Mutations in a nanobody modelled against an L7Ae-family protein

The target was a ribosomal protein L7Ae/L30e/S12e/Gadd45 domain-containing protein from Candidatus Fimimonas, and the sequence used may represent one domain of it. The site spanned helices, strands and loops, and was rich in both acidic and basic side chains.

Target sequence: MKSKIESYIGFAIKKGSVVFGCDSIERYKKKIFVLLETQSLSPNSRKVMEKCSVKFDCKLFEIEDFDFLKNKNCKALAICDKSLADAIVKVKEAEDKNGEHIN

Starting nanobody sequence: QVQLVESGGGSVQAGGSLRLSCAASGSFDQLAIVGWFRQAPGKEREGVAALKLKSLSPYYADSVKGRFTVSLDNAKNTVYLQMNSLKPEDTALYYCAASLRYTNRVLEEDYYIYWGQGTQVTVSA

Predicted structure:
Amino acid sequence: MKSKIESYIGFAIKKGSVVFGCDSIERYKKKIFVLLETQSLSPNSRKVMEKCSVKFDCKLFEIEDFDFLKNKNCKALAICDKSLADAIVKVKEAEDKNGEHIN
Amino acid sequence: QVQLVESGGGSVQAGGSLRLSCAASGSFDQLAIVGWFRQAPGKEREGVAALKLKSLSPYYADSVKGRFTVSLDNAKNTVYLQMNSLKPEDTALYYCAASLRYTNRVLEEDYYIYWGQGTQVTVSA
């Protein structure tokens, strides 16, 4: 069963509204609306994502290592579509409030 | 940039209570989690409690559950650690820390980027 987060990421990919990987995110010149990283991201790359969160003034969420991300060897991504980013944020914040968490 | 300043440490007898405060200044709105860590002499620093700032969801280490309570005063940008039923083993230097990262691993020290200087808590038998 696919999570809501996984579905919204999939829609963003189909729209071409995702930047993959810390290096590409760091170089991105347009707006980023939310940053996502997996639990397997290295400590050095986590520091890069923290800097990007400040630079782009956007929220940074840890997400599950979904199979499609593992297959792409992707541990960090940025969502460049505001509506899909807002949907992701809403789901993640509701999970915190209701005690539903992605490990 | 965020600066964290702890206060409220001191000495109490076993069974007593203390309230620690962590005042945050700067870009408070960027913070996702505030956590409390402690380091006893000769031991590694350990996570004690954390509060997710958006949901106000608290988390506690097993050793302090039921005795410690974490809370937020939004108007003062201040997080509190209420410590009740204190034991000698709670004696430690207590640190406030903050993370930008929304994570469920809230007691993982490596996720915290901003740190206070610490406040000493001493519990005598």

Residues were numbered sequentially along each chain, without an antibody numbering scheme. All structures were predictions, and every effect on binding was computed from them rather than measured.

In the starting model, the nanobody's CDR2 lay against target D96 and K97. In CDR3, R101 formed salt bridges with target E37 and E50, while the backbone of Y102 hydrogen-bonded to the strand carrying target L60 and E62. Each mutant was made from, and compared with, the best design up to that point, called the parent.

The first mutant combined L to T at position 100, Y to R at position 102 and N to S at position 104, all in CDR3, and its modelled interaction was far weaker. It could not be placed reliably on the target. Binder L100 had only grazed the surface, Y102 had rested on target K59 and F61, and N104 had hydrogen-bonded to target H101. An arginine beside K59 may have been unfavorable, but the mutations were not separated.

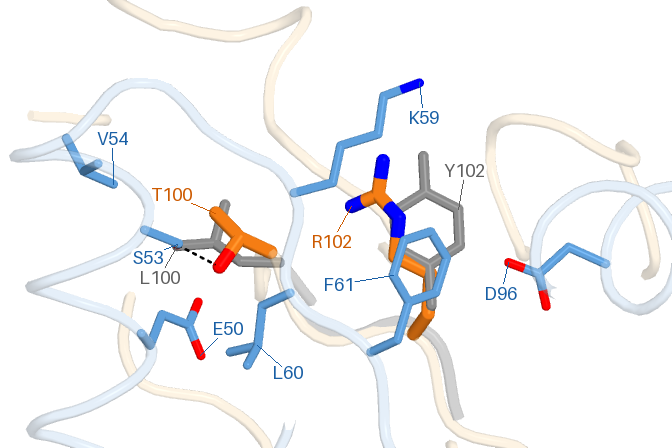
Y to R at position 102 and L to T at position 100 near target E50, K59, L60 and F61, with old side chains gray, new ones orange and target residues blue. Only one of the repeated predictions is pictured each time, with dashes for its possible hydrogen bonds; some don't hold up in repeat predictions, and the text doesn't count them.

Mutating Q to S at position 30, in CDR1, left the modelled interaction about the same. The glutamine had brushed target V54 and D57, and serine made no persistent contact, so there was apparently little to lose.

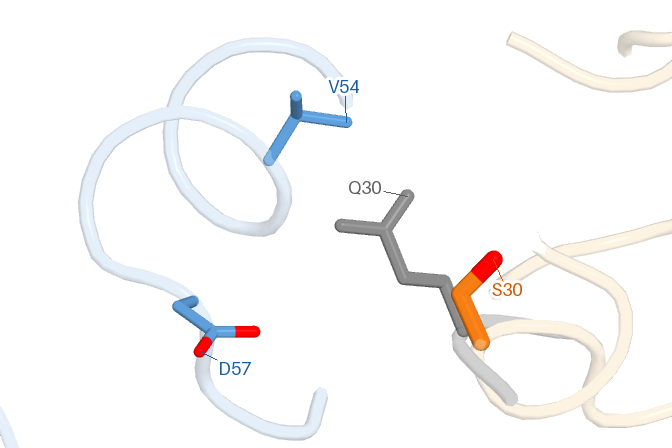
Q to S at position 30, with target V54 and D57.

With T to Q at position 103, the modelled interaction became stronger. Glutamine stayed against target E62 but lost threonine's hydrogen bond to it, so the local contacts did not explain the gain. Elsewhere, binder D29 acquired a backbone hydrogen bond to target K59 and Q30 settled against V54, suggesting a small shift in docking. This mutant became the parent.

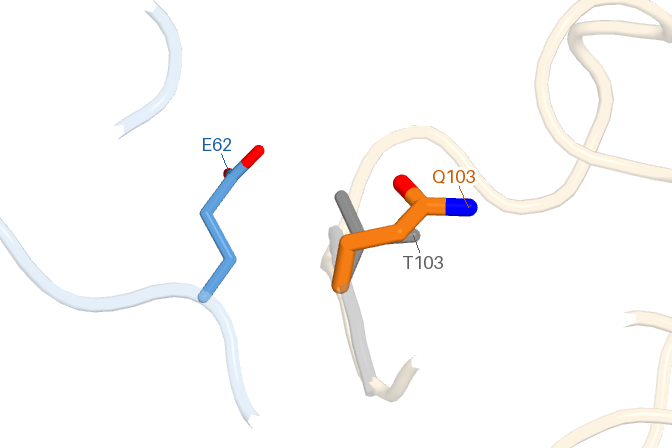
T to Q at position 103, with target E62.

I to F at position 113, in CDR3, made the modelled interaction much weaker. Isoleucine had touched target E50, and phenylalanine reached K47 as well, but the recently gained CDR1 contacts disappeared. A large nonpolar ring may have been a poor match for this charged helix surface.

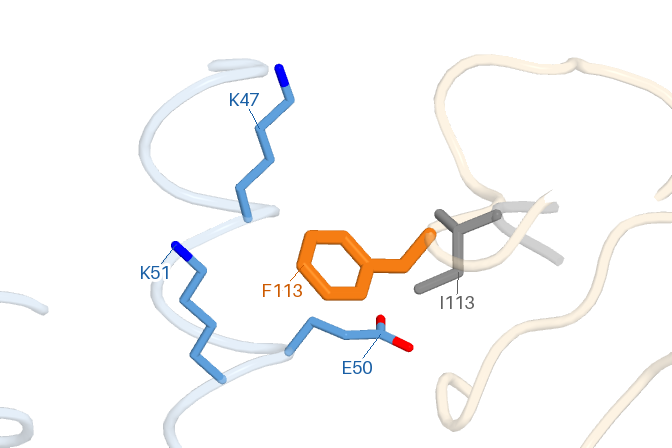
I to F at position 113, with target K47, E50 and K51.

The next mutant carried Q to R at position 30, Q to T at position 103 and Y to R at position 111, and the modelled interaction strengthened. Binder R30 formed a salt bridge with target D57, and the restored T103 regained its hydrogen bond to E62. Where Y111 had leaned on target R46, R111 also bridged to E62 and hydrogen-bonded to the backbone of Q39. The added charge pairs plausibly outweighed any repulsion from R46, although this comparison could not apportion credit. All three mutations were carried forward.

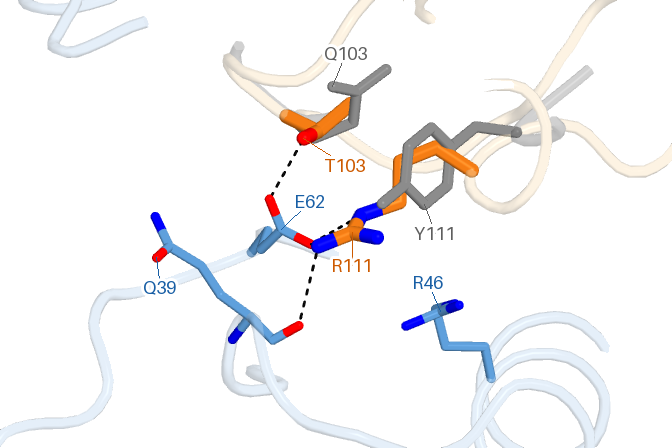
Y to R at position 111 and Q to T at position 103, with target Q39, R46 and E62.

S to Y at position 99 weakened the modelled interaction greatly, and the binding arrangement became uncertain. The serine had made no lasting contact with the target, so the likelier cause was a lack of room for tyrosine near the base of CDR3.

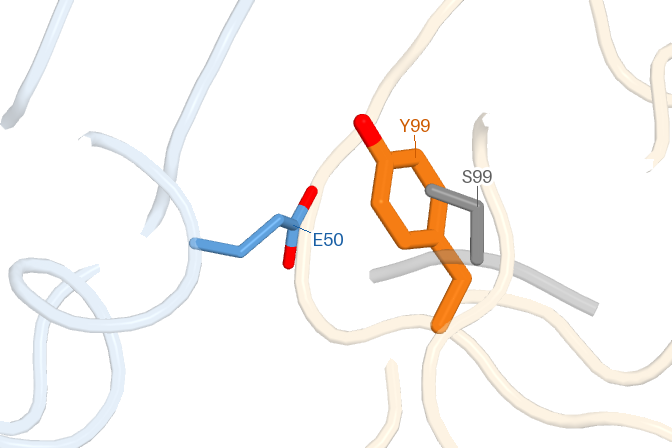
S to Y at position 99, with target E50.

After T to R at position 103, the modelled interaction was also far weaker. Threonine had hydrogen-bonded to target E62, whereas the mutant had no dependable placement. Since glutamine had been accepted here, arginine may have been too long, or its charge too close to binder R101 and R111, despite the nearby acid.

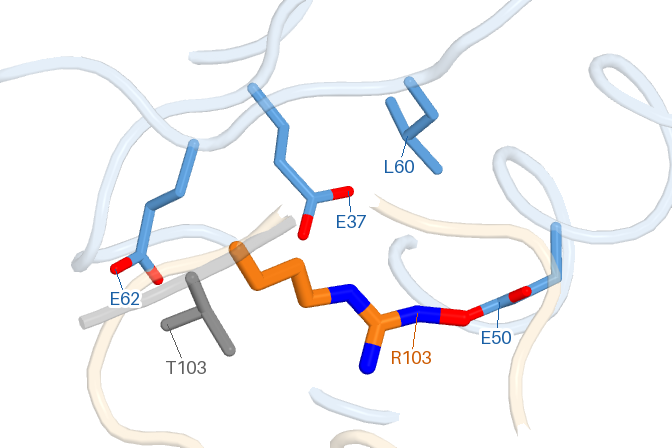
T to R at position 103, with target E37, E50, L60 and E62.

I to H at position 113 gave a stronger modelled interaction. Like phenylalanine, histidine touched both target K47 and E50, but its smaller, polar ring probably suited these charged neighbors better. Binder S99 and the backbone of L100 also gained hydrogen bonds to E50, and Y102 reached target D96. The histidine was retained.

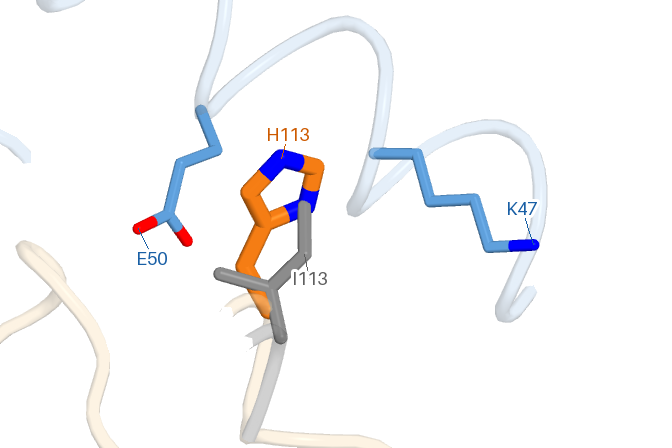
I to H at position 113, with target K47 and E50.

The modelled interaction grew stronger with L to N at position 100. Asparagine preserved leucine's contact and backbone hydrogen bond with target E50 and added a hydrogen bond to S53, which a hydrocarbon side chain could not offer. Binder R101 also came to rest against target E37. This mutant became the new parent.

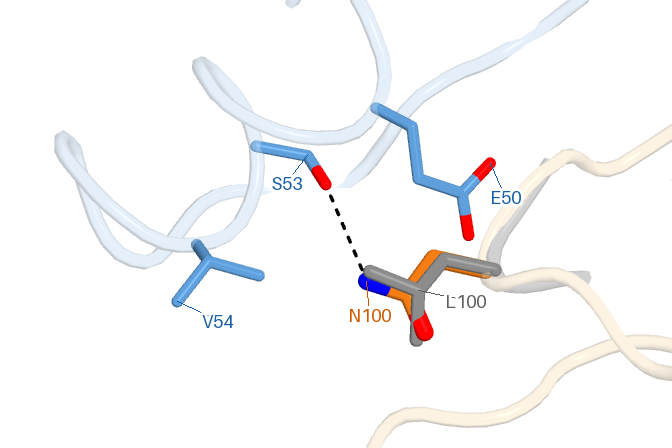
L to N at position 100, with target E50, S53 and V54.

S to V at position 99 produced a much weaker modelled interaction. Serine's hydroxyl now hydrogen-bonded to target E50, and valine, lacking that group, only skimmed it. CDR2 also lost contacts around target D96 and K97, suggesting that the branched side chain disturbed the wider fit.

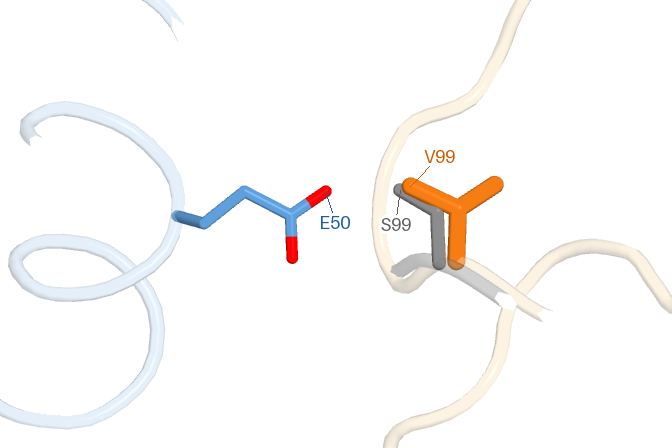
S to V at position 99, with target E50.

When Y was changed to R at position 114, the modelled interaction weakened. Tyrosine had lightly touched target E50 and V54, whereas arginine found no stable partner, and binder K52 lost its hydrogen bond to the backbone of target D96. The ring may have served mainly to support CDR3.

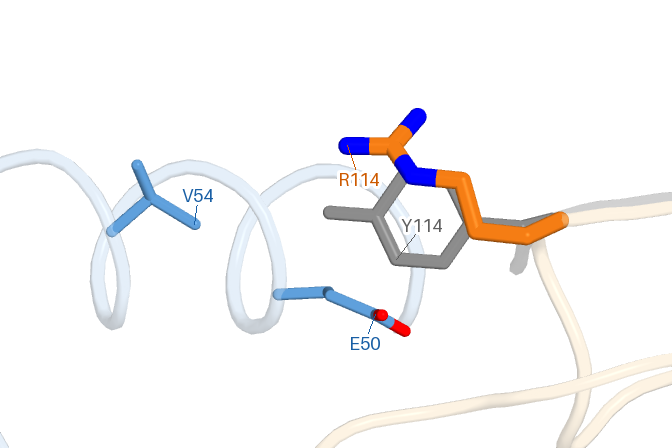
Y to R at position 114, with target E50 and V54.

K to R at position 52, in CDR2, made no appreciable difference to the modelled interaction. Arginine kept the salt bridge with target D96 but not the hydrogen bond to its backbone, implying that the charge mattered more. The parent kept its lysine.

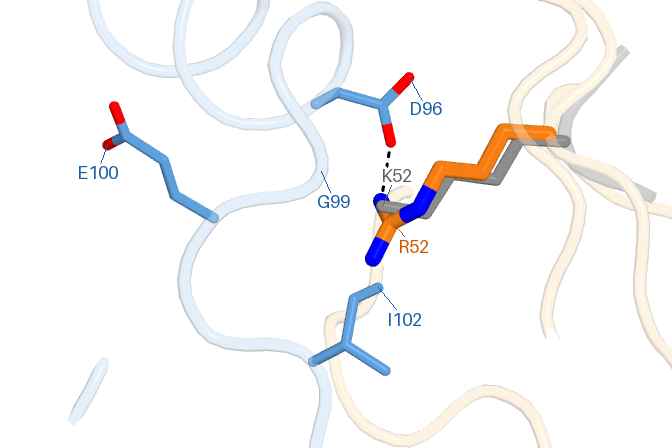
K to R at position 52, with target D96, G99, E100 and I102.

Reverting R to Y at position 111 made the modelled interaction weaker. Tyrosine still touched target R46 and hydrogen-bonded to E62, but the salt bridge to E62 and the bond to the Q39 backbone were gone, as was a salt bridge between binder D110 and target R46. This isolated one of the earlier combined mutations and supported a contribution from R111 itself.

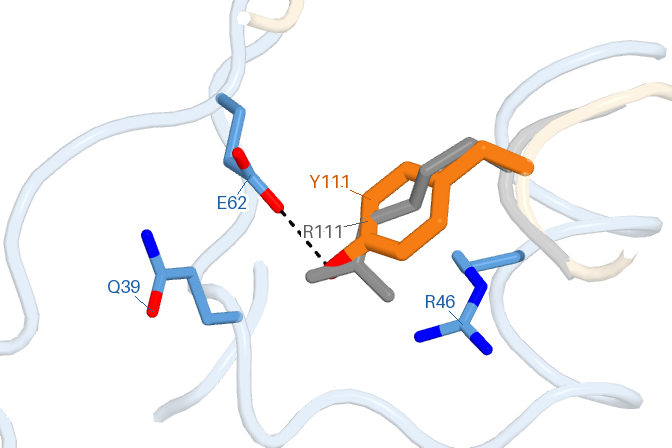
R to Y at position 111, with target Q39, R46 and E62.

The modelled interaction was essentially unchanged by N to S at position 104, which was not carried forward. In this parent the asparagine only grazed target E62 and G99, and serine grazed E62. This tolerance pointed to position 100 or 102 as the cause of the first mutant's result, although the background had since changed.

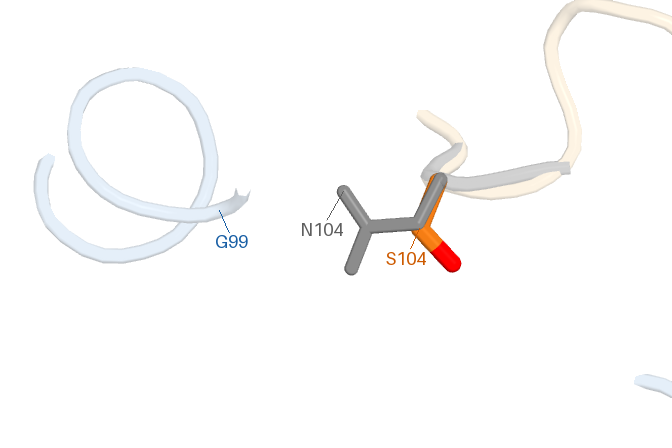
N to S at position 104, with target G99.

R to N at position 101 left the modelled interaction far weaker. Arginine had bridged target E37 and E50 and hydrogen-bonded to the backbone of R46. Asparagine still touched L60 and bonded to E37 and the E62 backbone, but a short, neutral side chain apparently could not replace a long cation spanning both acids.

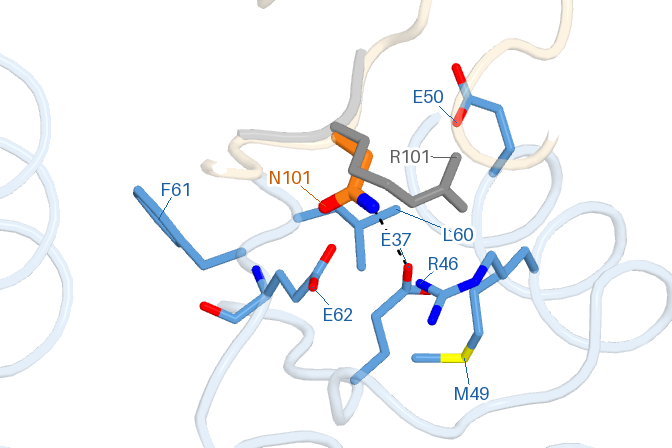
R to N at position 101, with target E37, R46, E50, L60 and E62.

S to H at position 99 sharply weakened the modelled interaction. Although polar, histidine lost the hydrogen bond to target E50 and made only marginal contact. Together with tyrosine and valine, it suggested that this position had little room for anything larger than serine.

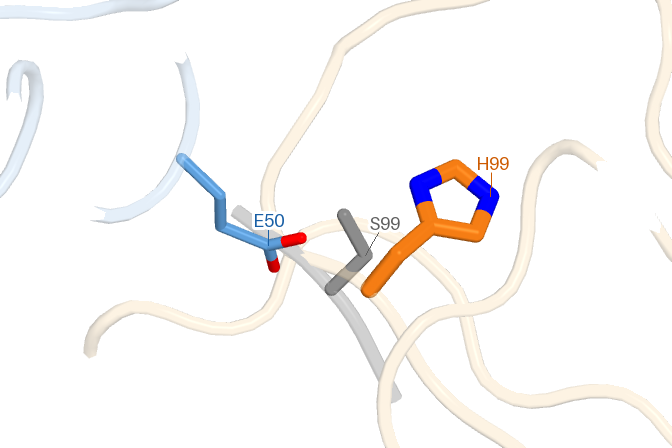
S to H at position 99, with target E50.

Y to V at position 114 gave a weaker modelled interaction. Valine lost tyrosine's faint contacts with target E50 and V54. Those alone hardly explained the result, but losses with both a charged and a nonpolar replacement fitted a supporting role for the ring.

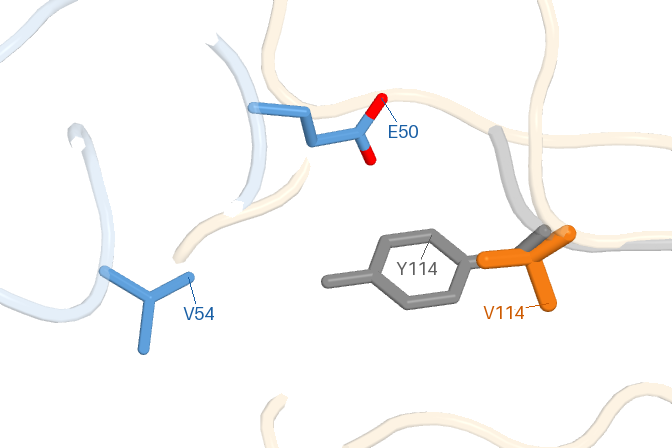
Y to V at position 114, with target E50 and V54.

The best design overall carried Q to R at position 30, L to N at position 100, Y to R at position 111 and I to H at position 113. Its interface was predicted with confidence, and its modelled interaction was far stronger than that of the starting nanobody.

Final nanobody sequence: QVQLVESGGGSVQAGGSLRLSCAASGSFDRLAIVGWFRQAPGKEREGVAALKLKSLSPYYADSVKGRFTVSLDNAKNTVYLQMNSLKPEDTALYYCAASNRYTNRVLEEDRYHYWGQGTQVTVSA

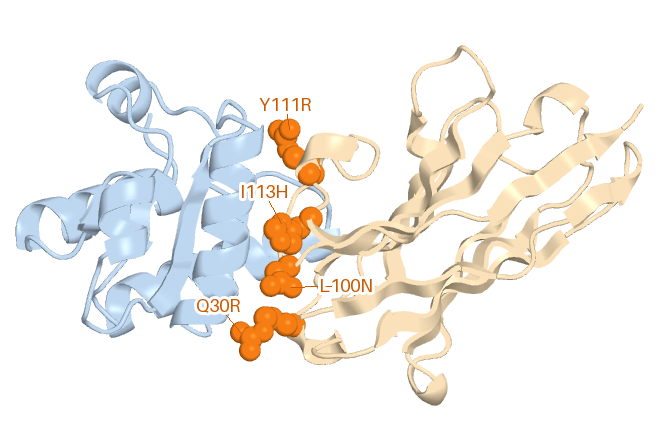
The final complex, with the target pale blue, the nanobody pale orange and side chains differing from the start shown as orange spheres.

The predictions favored a binder that met the target's acids with well-placed basic side chains: R101 between target E37 and E50, R111 at E62, and lysine or arginine at binder position 52 against D96. Binder R30 paired with target D57, and Y102 lay along the target strand, although neither benefit was isolated. Around target K47, E50 and S53, the models preferred compact polar residues, namely S99, N100 and H113. Binder position 103 accepted threonine or glutamine, position 114 did best with tyrosine, and position 104 tolerated serine. The predictions argued against larger residues at position 99, a short neutral one at 101, phenylalanine at 113, and arginine at 103 or 114, where a nearby acid was not enough to make a positive charge useful.